A tryptophan sits in a helix on the Par3/HAL N-terminal domain-containing protein from Pelagomonadales, offering its broad aromatic ring to a binder, here a nanobody. All structures and binding effects below are computed rather than measured, and they may be mistaken.

Target sequence, possibly one domain of the protein: MLDVVVRDKCIKVSCGAATQRVKWLGHVGIARYDDKTYQGWKQLGVPTKITKADGVELDPGAVVREVLNDGDTVYVSHSLEPQDAERQD

Starting nanobody: QVQLVETGGGLVQAGGSLRLSCAASGNTFGIPAMGWYRQAPGKQRELVAAIIPGGVPVYADSVQGRFTISRDNAKNAVYLQMNSLTPEDTAVYFCNAVRRLNLRRREFEDYWGQGTQVTVSS

A model of the two together, with the target as the first chain:
Amino acid sequence: MLDVVVRDKCIKVSCGAATQRVKWLGHVGIARYDDKTYQGWKQLGVPTKITKADGVELDPGAVVREVLNDGDTVYVSHSLEPQDAERQD
Amino acid sequence: QVQLVETGGGLVQAGGSLRLSCAASGNTFGIPAMGWYRQAPGKQRELVAAIIPGGVPVYADSVQGRFTISRDNAKNAVYLQMNSLTPEDTAVYFCNAVRRLNLRRREFEDYWGQGTQVTVSS
């Protein structure tokens, strides 16, 4: 179980055997930022940087179980800001 | 215009499995996401699982580890394998497809199927 921080939310993500890539974790966090639809990518786009609590940037191609442990926290940057939903012209 | 046709719902005993299928037809160009939502009587529609842009699967916490979503892009179809079902999984399951309308703007249009009933008896 990992804590994935996107903006003001902490999202708990279950990784199973944790064989996924770090980039997957970023995508899941952004999607679940909208906890009603899991379509947070409509507002925030794609992950651009994923860092550990100590500030170390993770390789998005790294395997989760090789670079993260159960209970770890990561921080996900995103390509788009949420205010664009208010501009519909 | 995208039409979604759902199949695979039904009645199953607790602990059982079902496989839902949904095929998209019509103007299927530019569908970055497909998924499954469910709605039980008196409750709001909630996400079950989706394939988001990039082919990444996401799941609601209540189904993680029990349900598996997959997508066949050539057929514009999405599937939901539901294992270890409980009565709390009883709902109408809706297929969703999200079409991108504009590359320069975050403009999307959501399409929904008619729903398929899943009933899990104790």

Residues are numbered sequentially along each chain, not by an antibody scheme. Edits are always to the nanobody, and each design is compared with the baseline, the best design so far.

What does A33M/F108L/D110E do? A33 in CDR1 rests on that tryptophan, target W41. In CDR3, F108 lies against target W41 and K42, while D110 hydrogen-bonds to target Q39 and forms a salt bridge with K42.

Result: A large predicted loss, with no reliable binding arrangement. Methionine may crowd W41 and leucine gives up an aromatic face, but the three effects cannot be separated.

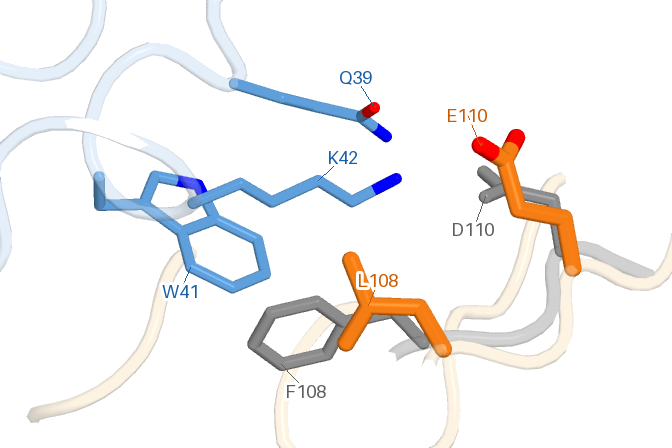
F108L and D110E, laid onto the baseline pose near target Q39, W41 and K42, with old side chains gray, new ones orange and target residues blue. Dashes in these pictures mark polar contacts in a single prediction; the text follows the consensus of the predictions, so the two can differ.

How does A33P/P53W/F108V fare? A33, F108 and the CDR2 residue P53 all meet target W41.

Result: These edits are expected to reduce affinity sharply, and the nanobody's position becomes uncertain. Reshaping the pocket around W41 in all three loops may spoil its fit.

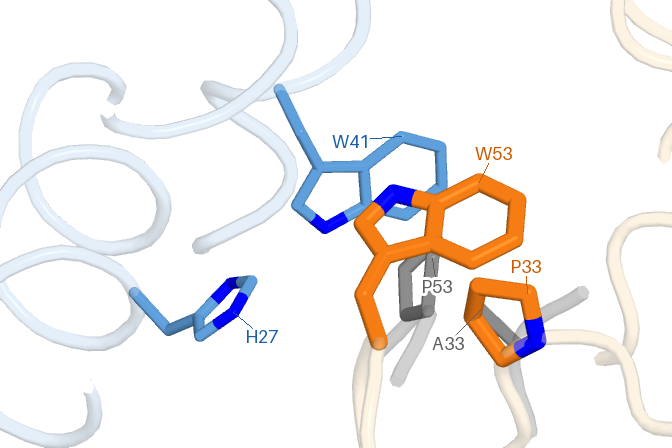
P53W and A33P beside target H27 and W41.

What about V58L alone? V58 in CDR2 touches target V28, in a helix, and Y38, in a loop.

Result: Predicted affinity hardly moves, so the baseline stays. Leucine keeps those contacts and also reaches target R32, suggesting room for a longer side chain. Elsewhere, the binder's P53 backbone gains a hydrogen bond to target H27, and its D110 loses the one to target Q39.

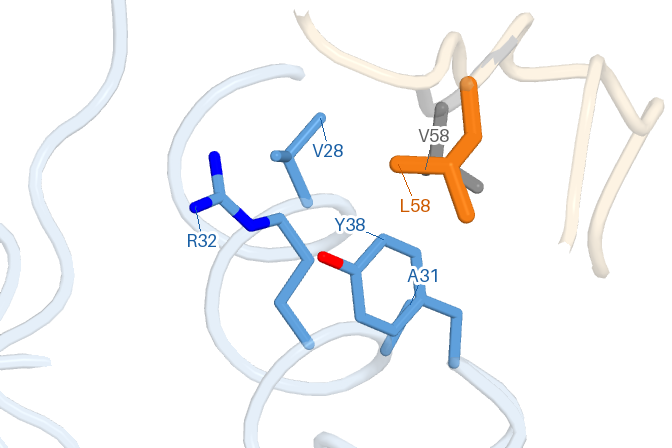
V58L among target V28, A31, R32 and Y38.

What happens with P53L/V56T/F108Q? P53 and F108 contact target W41, and V56 in CDR2 leans on target H27.

Result: The predicted loss is large, and no dependable pose emerges. Threonine and glutamine bring polar groups to nonpolar contacts, which may be costly, though losing the proline could matter as much.

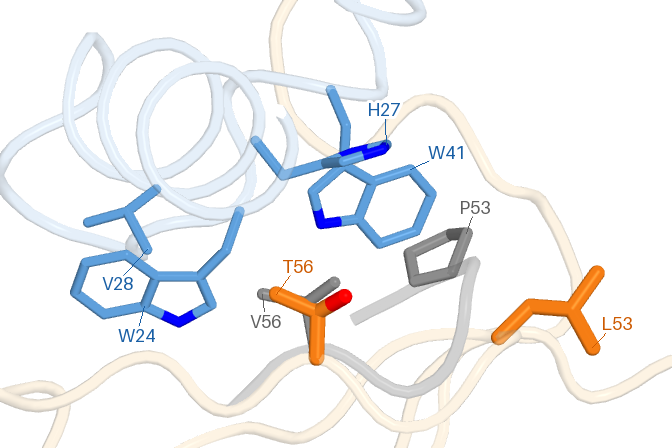
V56T and P53L, laid onto the baseline pose near target W24, H27, V28 and W41.

How does V56Y/V58A compare? These CDR2 valines face one target helix, V56 at H27 and V58 at V28, with V58 also touching target Y38.

Result: No real change is predicted, and the edits are not kept. Y56 spans target W24 and H27, while A58 retains only Y38. Binder I52 picks up target V28, binder L103 meets target L80, and the P53 and D110 hydrogen bonds shift as with V58L. The larger side chain may offset the smaller.

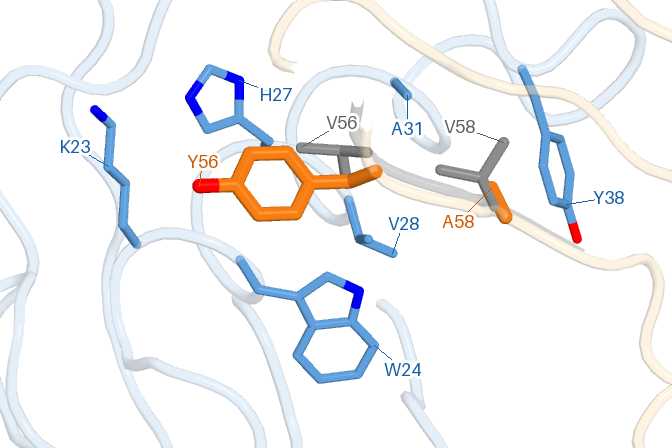
V56Y and V58A near target W24, H27, V28 and Y38.

What follows from V98I/R106S in CDR3? V98 sits against target W41 and K42. R106 hydrogen-bonds to the backbone of target Q43 and E81 and lies along L80 and D84.

Result: The pair is expected to reduce affinity and leaves the pose unresolved. Serine is probably too short to bridge those backbone groups, although isoleucine may share the blame.

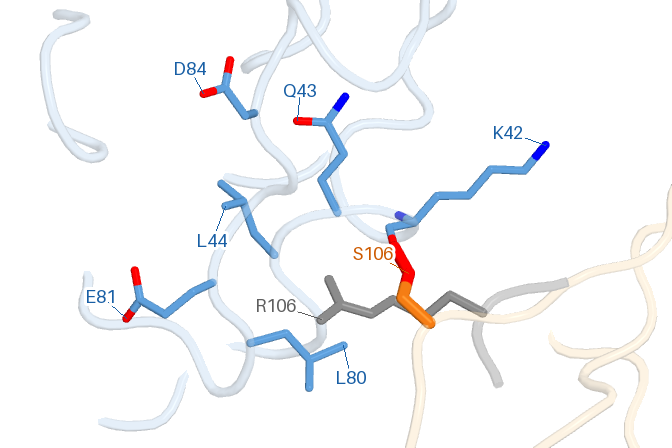
R106S near target Q43, L80, E81 and D84.

Where does P53L/R105E/F108I lead? P53 and F108 flank target W41, whereas R105 in CDR3 only brushes target Q88.

Result: Another large predicted loss, with no trustworthy placement. The charge reversal is peripheral, so the edits beside W41 seem the likelier cause.

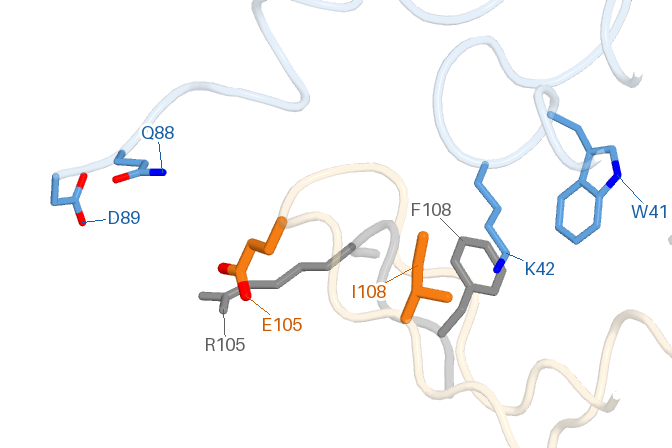
F108I and R105E with target W41, K42, Q88 and D89.

What is the effect of P53S/V98I? Both original residues touch target W41, and V98 also meets K42.

Result: Affinity is expected to fall steeply, and the model cannot settle on a complex. Serine, leucine and tryptophan at 53 have all appeared in large losses, hinting that proline's compact, rigid ring matters, though it is never edited alone.

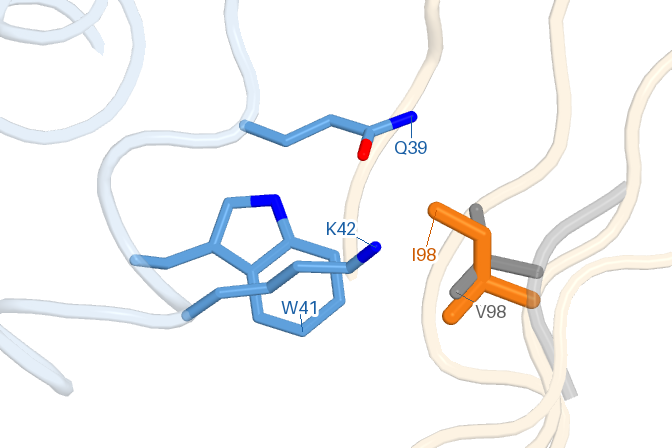
V98I beside target Q39, W41 and K42.

What comes of P32V/F108W? Binder P32 in CDR1 grazes target W41, and F108 covers W41 and K42.

Result: Predicted affinity stays about level, and the baseline is unchanged. V32 makes fuller contact with W41, and W108 keeps both of phenylalanine's partners. Set against the leucine, valine, glutamine and isoleucine designs, this suggests that position 108 suits an aromatic ring, which can cover both a tryptophan and a lysine's hydrocarbon stem.

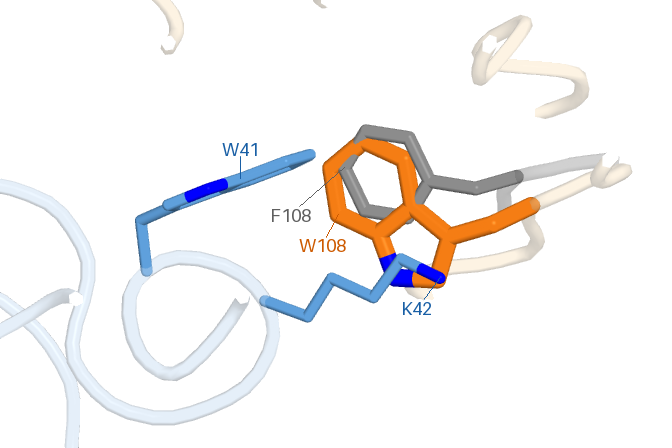
F108W against target W41 and K42.

What does I52M do by itself? I52 in CDR2 nestles among target H27, A31 and W41.

Result: This is a predicted loss. Methionine keeps W41 but lets go of H27 and A31. Its flexible, unbranched chain probably fills the space beside that helix less well.

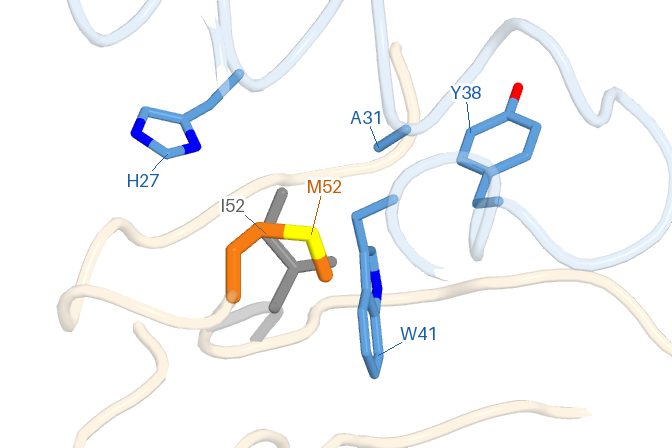
I52M among target H27, A31, Y38 and W41.

How does P32I/V56Y/Y59D fare? Binder P32 skims target W41, V56 touches target H27, and Y59 in CDR2 lightly meets target R32 and Y38.

Result: A predicted gain, and this design becomes the baseline. I32 rests on W41, Y56 covers W24 and H27, and D59 just reaches Y38. Binder I52 trades target W41 for V28, and the P53 backbone bonds to H27. Binder D61 loses its salt bridge to target R32, and D110 its bond to Q39. Wider coverage of the target's rings may explain the gain, but V56Y also appeared in a neutral design, and no edit is isolated.

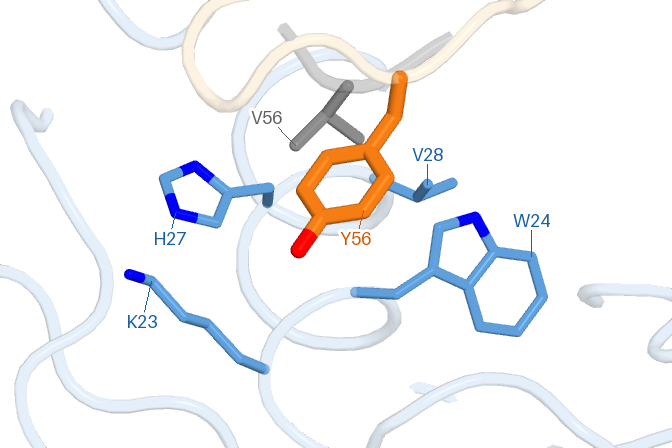
V56Y beside target K23, W24, H27 and V28.

What about N96Y? N96 in CDR3 hydrogen-bonds to target Q39.

Result: The edit is expected to enhance affinity and joins the baseline. Tyrosine makes only glancing contact with Q39, and the binder's framework Y37 loses its hydrogen bonds to Q39 and the target T37 backbone. The contacts do not explain the gain, but those bonds appear dispensable.

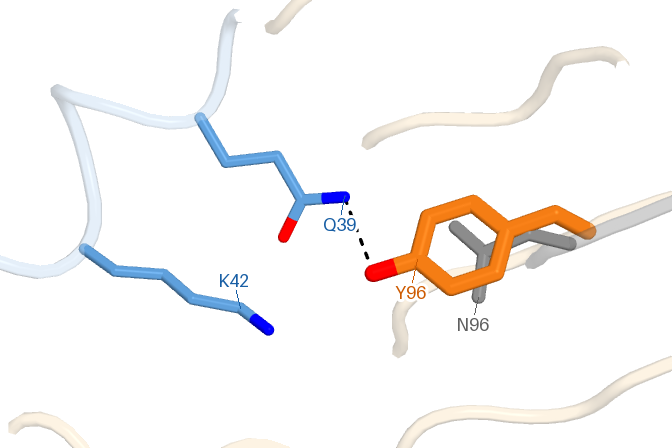
N96Y near target Q39 and K42.

What happens with I32S/P53F/R106G? I32 and P53 touch target W41, and the P53 backbone bonds to target H27. R106 holds the backbone of target Q43 and E81 and lies against L80.

Result: A large loss is predicted, with no convincing pose. Serine offers little nonpolar surface, phenylalanine may crowd W41, and glycine removes arginine's reach. Any of these could contribute.

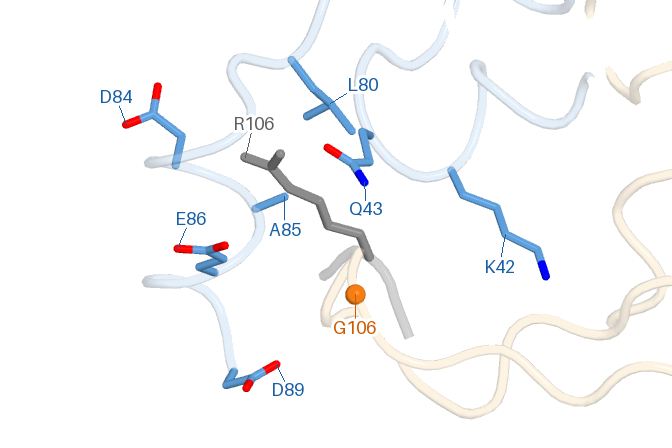
R106G near target K42, Q43, L80 and D84.

How does G54N/Y56R/Y96E compare? G54 in CDR2 lies at the edge of target H27, Y56 covers target W24 and H27, and Y96 brushes target Q39.

Result: The combination is expected to reduce affinity greatly, and its placement is unreliable. Arginine near target K23 may be repelled, and the loop may need glycine's flexibility, but neither idea is tested separately.

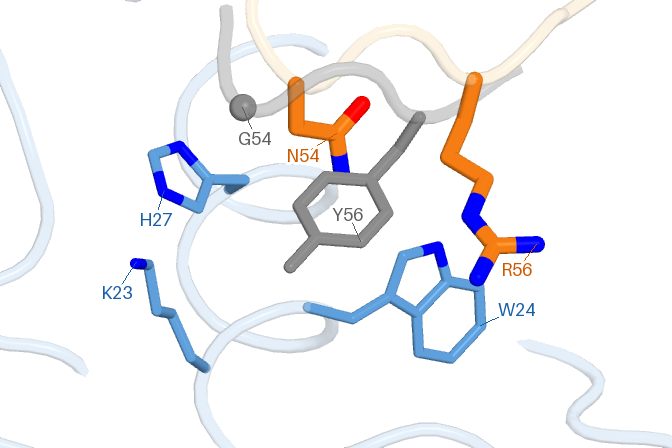
Y56R and G54N beside target K23, W24 and H27.

What is the effect of I52V? In this baseline, I52 fits against target H27, V28 and A31.

Result: Removing a single carbon brings a large predicted loss. Valine leaves that helix and touches W41 instead. New contacts do not compensate: binder Y37 bonds to the target T37 backbone, the binder P57 backbone bonds to target W24, and binder V58 meets target V28. Together with I52M, this suggests that both isoleucine's length and its branching matter.

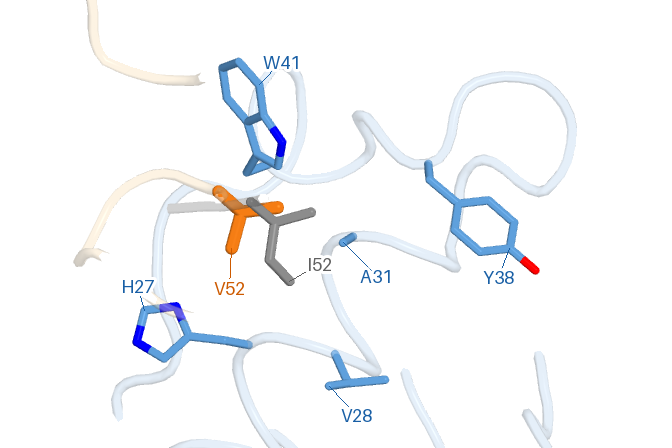
I52V among target H27, V28, A31, Y38 and W41.

What does F29S/M34E do? Neither of these CDR1 residues makes lasting contact with the target.

Result: There is a predicted gain, and both edits are kept. The new side chains also stay clear of the target, so contacts offer no explanation. An indirect effect on loop shape is possible.

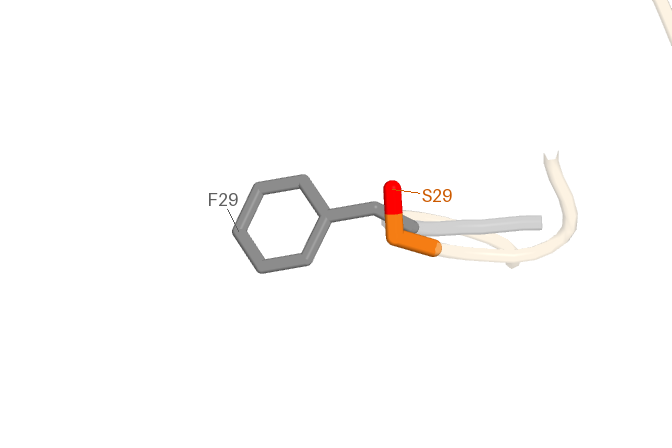
F29S, with no target residue close enough to be drawn.

That last design is the best overall, carrying F29S/P32I/M34E/V56Y/Y59D/N96Y. It shows a large predicted gain over the start, with an interface modelled at moderate confidence.

Final nanobody: QVQLVETGGGLVQAGGSLRLSCAASGNTSGIIAEGWYRQAPGKQRELVAAIIPGGYPVDADSVQGRFTISRDNAKNAVYLQMNSLTPEDTAVYFCYAVRRLNLRRREFEDYWGQGTQVTVSS

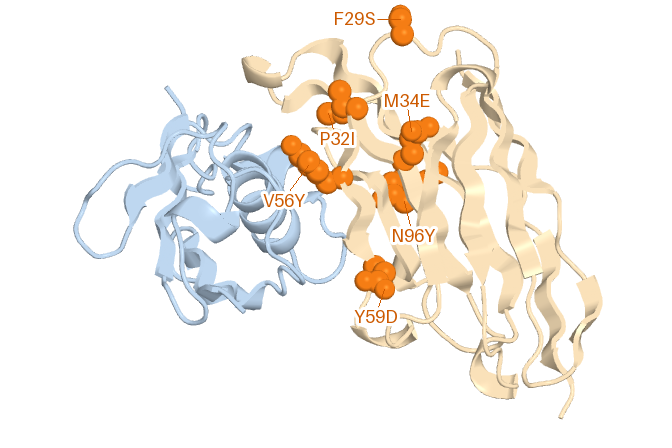
The whole final complex, with the target pale blue, the binder pale orange and side chains that differ from the start as orange spheres.

For this target, the predictions favor a close nonpolar fit around W41, built from binder I32, a small A33, proline at 53 and an aromatic ring at 108. Along the target helix bearing W24, H27, V28 and A31, they favor isoleucine at 52, the clearest preference from single edits, and accommodate tyrosine at 56. Binder L47 and V58 cover target Y38, which also bonds to the binder's D59 backbone, and position 58 tolerates some variation in size.

In CDR3, the favored design keeps V98 and F108 against target K42, an acidic D110 paired with its charge, and a long R106 reaching the backbone of target Q43 and E81. Hydrogen bonds to target Q39 seem optional, and tyrosine is preferred to asparagine at binder position 96.

The predictions argue against methionine or valine at 52. Less firmly, because these edits come in combinations, they argue against replacing P53, enlarging A33 or V98, removing the ring at 108 and shortening R106.